The target is somatic embryogenesis receptor kinase 1, from flowering plants.

Target sequence: MALFRLVSSLLLAIAAATSPAGAANPEGEALNALKTRLRDPTNVLQSWDPTLVNPCTWFHVTCDDQNRVIRLDLGNSNISGHLVPHLGRLKHLQYLELYRNNFSGKIPEELGNLKNLISLDLFGNKLEGEIPKSFANLKKLRFLRINNNRLTGSIPRELTTLSNLRVFDVSNNDLCGTIPVVGPFSKFSWQSYENNSRLSGPELQGLAPYDFGC

Starting minibinder: DELERLRRLLESGNATPDQLYDAAFKALLSSGAIPEDPNDPRFSKFGLTEEDFDKLEVLTPEDKRALIAYGESR

Co-folded model of the target and the binder:
């Protein structure tokens, strides 16, 4: 009885001491969920090891001095697959740079949970569906480039509340409806909207004068 | 820390150009040498210049040339 209990207590202590690193790290778990959904023929994600205590030594992942993920830099990396809702768990993320890949599917609404996001670059992919209304939650957003995708639907009017937005590009999609013209949108040129045949903006030159609807 | 990681990668002789570029970028970013403006090519990662790399004393002229060429290929 006493020896059995001592052995059982030692095994529990060993198991607790040898628990896989990263099992309790939500940011490493979220990035690993992304990795498992991607095709990565050039192995740019090879260093993404979920057994590590955190993702801060992973290439293309940048952390602050408190080991919280602030940047994901995977631009022009020949990656394909879908974005995952788990990306919305990266609460400290400031820069999401995924441009010039082969990402497909819809933009997850959960990206609207990234309240510290400054830059969102998804341009030059194969993303489809609508621009999430939840992007209006990104109050710190300064740069939103989602051009050269297969996006549809209207530009959400809720985005006019993004008072920090300075760069906006939705060109070369299949968007429709009338462009917003208030708030930060009063400053964007027609180039931000070009090559969306059903997008109208009577106050901007080079766009259709009437709302043809979605 | 990021500078020391770059030094170790250079000394290993086994790091890929992509890994070296990432480590150099992080070293410059952590030292405040790169603007926080994402429209700045240097902040978008692959727009680093010879002037930027000159701030990293651990890089040889050959290292800088290789990194510049790699960034231009991306």

Every structure here is computed, and every outcome reflects a prediction about the interface rather than a measured affinity.

We begin with D22V, which is predicted to destabilize the complex severely. In the starting design, our baseline, Asp22 of the binder's second helix rests against the target's Phe59 and His60 and hydrogen-bonds to the His60 backbone. Valine cannot make that bond, and the variant has no reliable placement on the target.

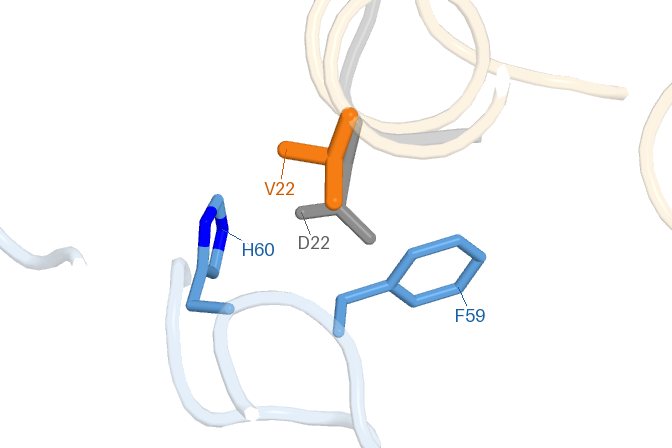
D22V overlaid on the baseline pose near Phe59 and His60, with the old side chain gray, the new one orange and target residues blue. Throughout, dashed lines are the polar contacts of just the one model drawn; a bond that most other predictions lack is treated as absent in the text.

With D22H, the modelled interface deteriorates sharply, again leaving no trustworthy pose. Histidine can form hydrogen bonds, but it is bulkier and lacks aspartate's negative charge, so polarity alone seems insufficient.

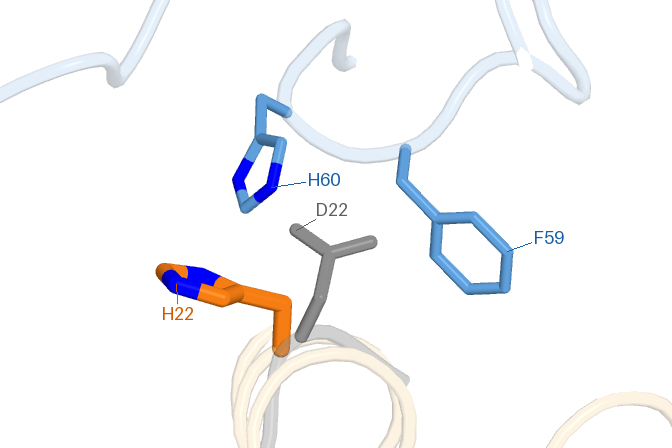
D22H overlaid on the baseline pose beside the target's Phe59 and His60.

D22S is also predicted to destabilize the complex greatly, and its placement is uncertain. Serine is small, so bulk cannot be the whole story. Together, these substitutions suggest that the target's His60 backbone favors the reach and charge of aspartate.

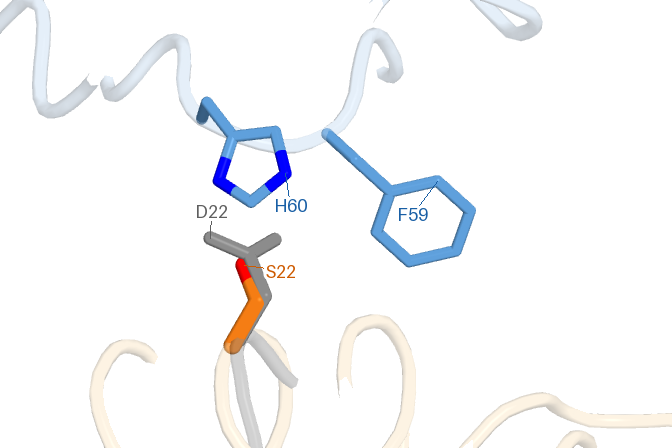
D22S overlaid on the baseline pose, with the target's Phe59 and His60.

Now we pair F43Y with S44G in the binder's loop, and the modelled interface improves greatly. Phe43 lay against the target's Arg71 and Tyr95; tyrosine keeps the Tyr95 contact and hydrogen-bonds to Arg71. Gly44 loses serine's backbone bond to the target's Tyr99, while binder Phe25 gains contact with target Asp73. The added hydroxyl or a more flexible loop could be responsible, but we cannot separate them. Both mutations enter the baseline.

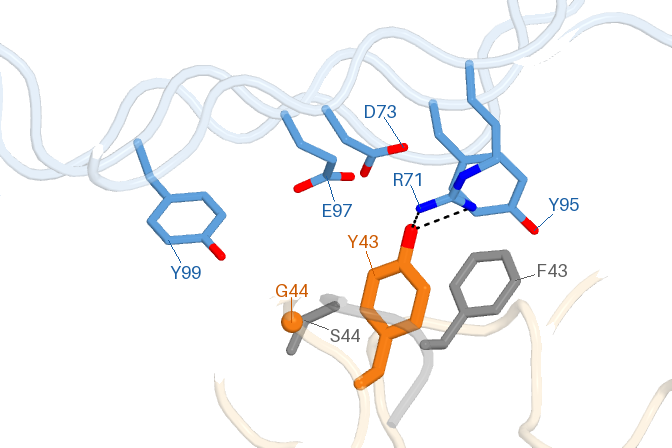
F43Y and S44G near the target's Arg71, Tyr95 and Tyr99.

Combining R42N and F46I leaves the modelled interface about as good as before. Binder position 42 has no consistent contact with either side chain. Position 46 trades the target's Asn76 for Tyr99 as the pose shifts. Binder Tyr43 gains target Phe143, and binder Arg5 stops leaning on target Thr57. We keep the baseline.

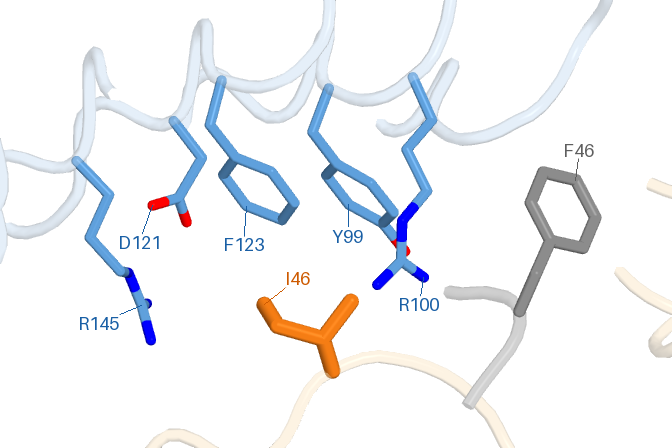
F46I near the target's Tyr99, Arg100 and Phe123, with the old binder overlaid on the new pose.

For K45R with R74K, predicted stability is essentially unchanged. Arginine at 45 preserves lysine's hydrogen bonds to the target's His60 and the Asp73 backbone. Lysine at 74 loses one bond to the target's Asn76 but stays against it. These conservative swaps appear tolerated together, and neither is retained.

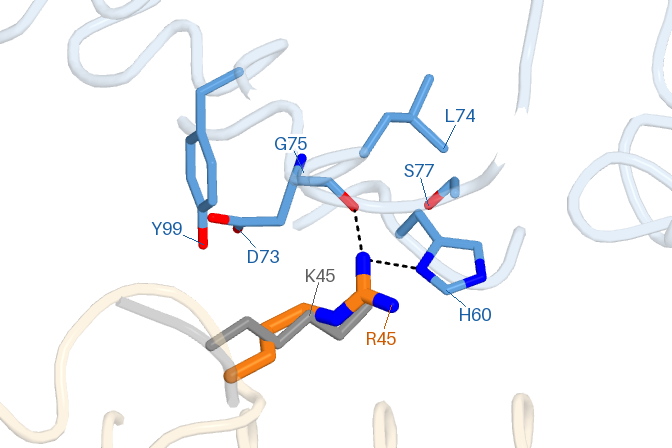
K45R beside the target's His60 and Asp73.

The loop mutation N39D is predicted to destabilize the complex markedly. Binder Asn39 only grazed the target's Val167, whereas Asp39 forms a salt bridge with target Arg166, as does binder Asp37. Those contacts look favorable and do not explain the result. A new salt bridge is no guarantee of a better design.

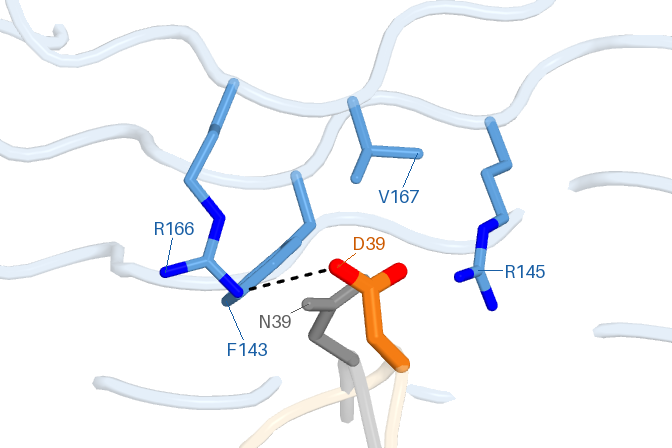
N39D near the target's Arg166 and Val167.

Back on the second helix, K26R makes the modelled interface deteriorate substantially. Binder Lys26 hydrogen-bonds to the backbones of the target's Trp58 and Val61 and touches Thr62. Arginine keeps only the Val61 bond, and binder Arg5 loses its packing against target Thr57. Lysine's compact ammonium group probably fits between these backbone oxygens better than a broad guanidinium does.

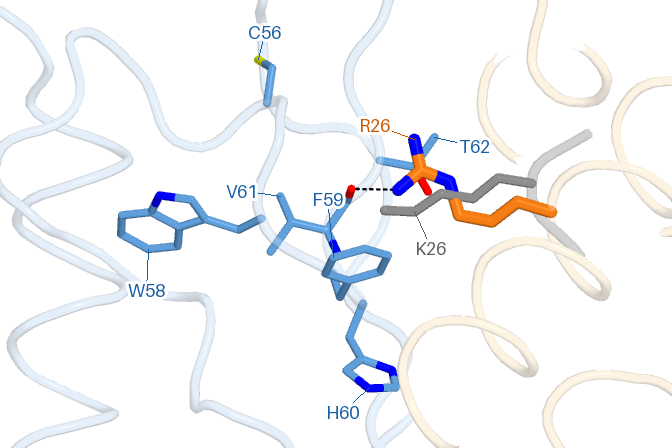
K26R among the target's Trp58, Val61 and Thr62.

Next comes F46I alone, which is predicted to stabilize the complex. The binder shifts, and position 46 leaves the target's Asn76 to nestle against Tyr99, Arg100 and Phe123, a surface plausibly suited to a branched hydrophobic side chain. Binder Glu36 gains a backbone bond to target Arg71. There are apparent costs: binder Asp37 approaches the target's similarly charged Glu97 and Asp121, and Arg5 of the binder no longer packs against target Thr57. F46I joins the baseline, and the comparison suggests that R42N previously offset its benefit.

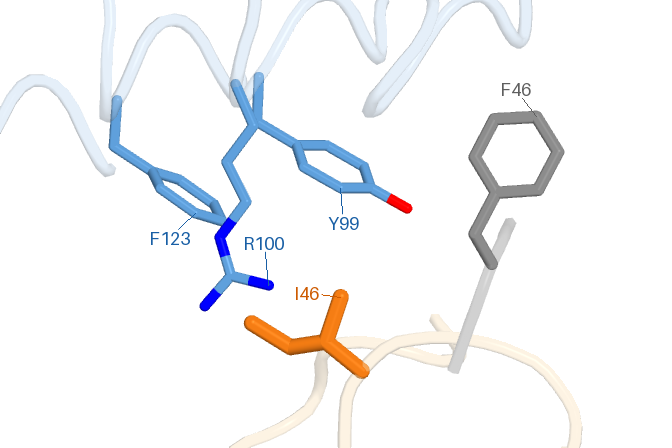
F46I with the target's Tyr99, Arg100 and Phe123, the old binder overlaid on the new pose.

On this baseline we revisit N39D, and the modelled interface deteriorates. Binder Asn39 now bonds to the target's Glu97, rests on Tyr99 and makes a backbone bond to Arg145. Aspartate gives up all of these, merely brushing target Arg166 in a shifted pose. Both tests suggest that this part of the loop tolerates extra negative charge poorly.

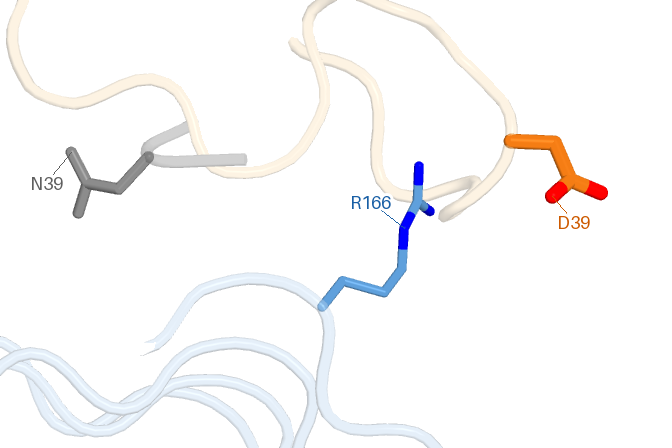
N39D and the target's Arg166, with the old binder overlaid on the new pose.

Together, Y70F and R74I are predicted to destabilize the complex strongly. Position 70, in the binder's fourth helix, loses a faint contact with the target's Val44, and Ile74 scarcely reaches the target's Asn76, where arginine rested. The pose shifts, and binder Asp18 and Glu36 lose contacts too. Removing polar groups may matter, but neither mutation can be singled out.

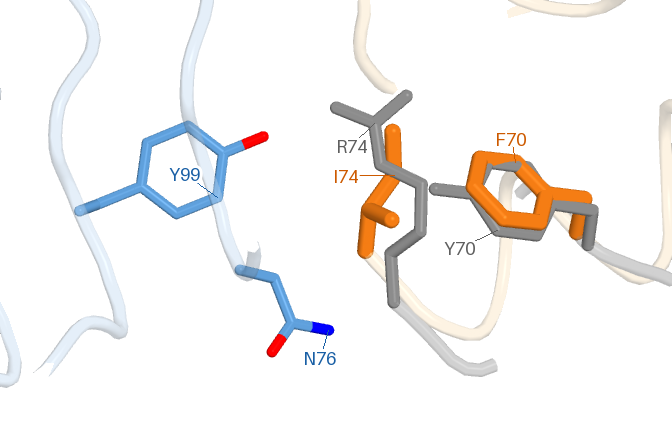
Y70F and R74I with the target's Asn76 and Tyr99, the old binder overlaid on the new pose.

With F25L, we see a large deterioration of the modelled interface. Leucine touches the target's Asp73 just as phenylalanine did. Elsewhere, binder Lys26 gains target Thr62, and binder Asn39 loses its bond to target Glu97. These small changes hardly explain the outcome, though the broad aromatic ring may fill this site better.

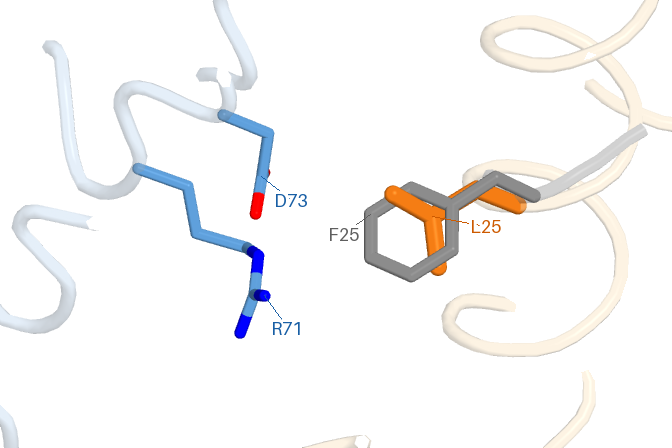
F25L beside the target's Arg71 and Asp73.

Pairing F25I with L29E is predicted to destabilize the complex profoundly, and no dependable pose emerges. Binder Phe25 and Leu29 had covered the target's Asp73 and Arg71, respectively. Glutamate might seem a natural partner for arginine, but the pair removes both a ring and a hydrophobic contact, and either loss could be responsible.

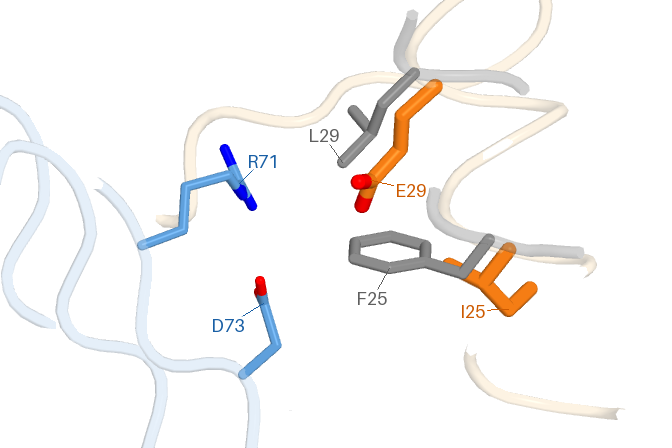
F25I and L29E overlaid on the baseline pose at the target's Arg71 and Asp73.

Now Y43G, and the modelled interface improves. In this baseline, binder Tyr43 no longer has a lasting target contact, and glycine makes none either. The changes involve its neighbors: binder Arg42 forms a salt bridge with target Asp169, Pro41 moves from the target's Val167 to Phe123, and Asn39 switches its hydrogen bond from the target's Glu97 to Tyr99. Glycine probably lets the loop settle differently. We carry Y43G forward.

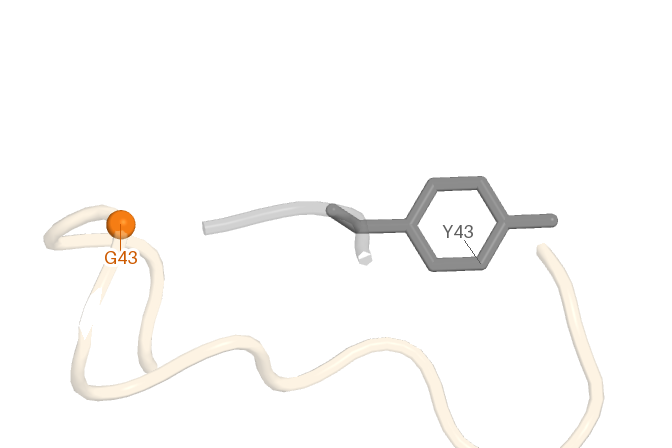
Y43G with the old binder overlaid on the new pose, and no target residue close enough to draw.

D18W is predicted to destabilize the complex heavily. Binder Asp18, on the second helix, touches the target's Val44 and hydrogen-bonds to His60. With tryptophan, the binder cannot be placed with confidence, perhaps because a large ring crowds a site suited to a small polar group.

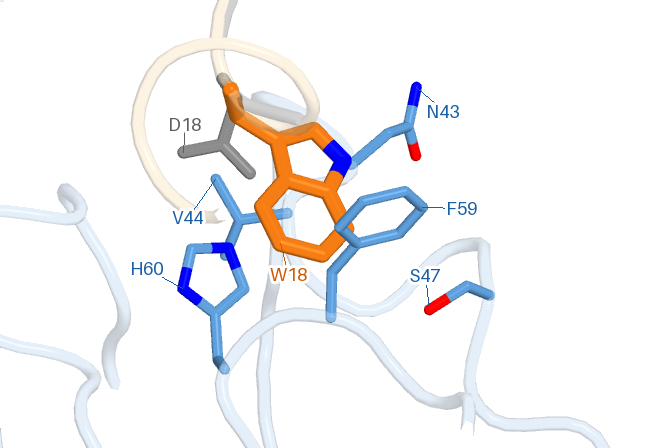
D18W overlaid on the baseline pose near the target's Val44 and His60.

Reversing a charge with R42D, we find that the modelled interface deteriorates steeply. Beyond its salt bridge to the target's Asp169, binder Arg42 lies along Gln191 and bonds to that residue's backbone and to Ser192. Aspartate keeps none of this, and the binder adopts a different pose. The shorter side chain would probably both fall short and repel Asp169.

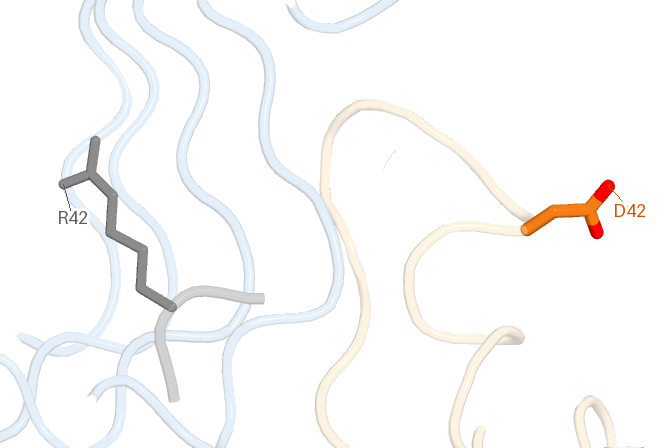
R42D with the old binder overlaid on the new pose, and no target residue within drawing range.

Q19D with G71A brings a large predicted destabilization. Position 19 still contacts the target's Phe59, while position 71, in the fourth helix, loses a marginal contact with target Asn76. The pose shifts, and binder Glu36 lets go of target Tyr95, although binder Lys45 gains a bond to target His60. The local contacts say little about which mutation matters.

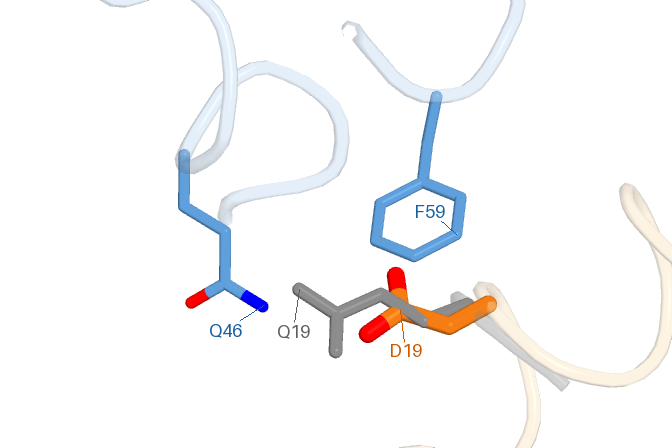
Q19D beside the target's Gln46 and Phe59.

The best design overall is therefore the Y43G variant, which differs from the start by F43G, S44G and F46I. Its modelled interface is confidently placed and greatly improved.

Final sequence: DELERLRRLLESGNATPDQLYDAAFKALLSSGAIPEDPNDPRGGKIGLTEEDFDKLEVLTPEDKRALIAYGESR

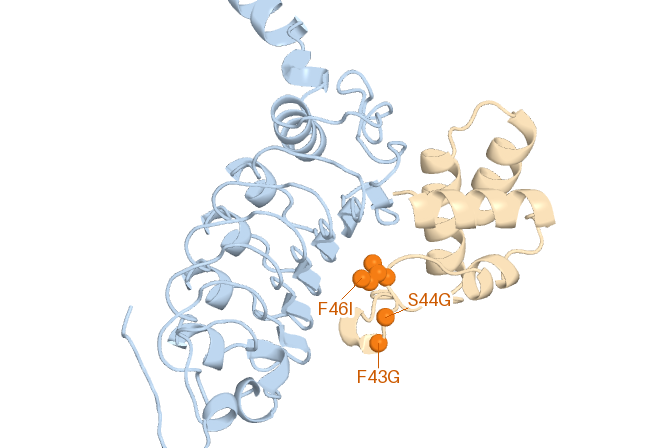
The final complex, with the target pale blue, the binder pale orange and the changed side chains as orange spheres.

So what does this target want? On the binder's helices, the predictions favor short acidic residues, Asp18 and Asp22, at the target's His60, and Lys26 at the Trp58 and Val61 backbones. They favor aromatic Phe25 over the target's Arg71 and Asp73, with hydrophobic Leu29 alongside, though Leu29 was never changed alone. Binder Arg5, Leu9 and Gln19 surround the target's Phe59.

In the loop, the predictions favor neutral Asn39 at the target's Tyr99, long, positive Arg42 toward Asp169, and branched Ile46 against Tyr99, Arg100 and Phe123. Glycines at binder positions 43 and 44 may help those residues settle into place. They argue against acids at 39 or 42, bulk at 18, aliphatic replacements at 25, and swapping out Asp22 or Lys26, even when the replacement looks conservative.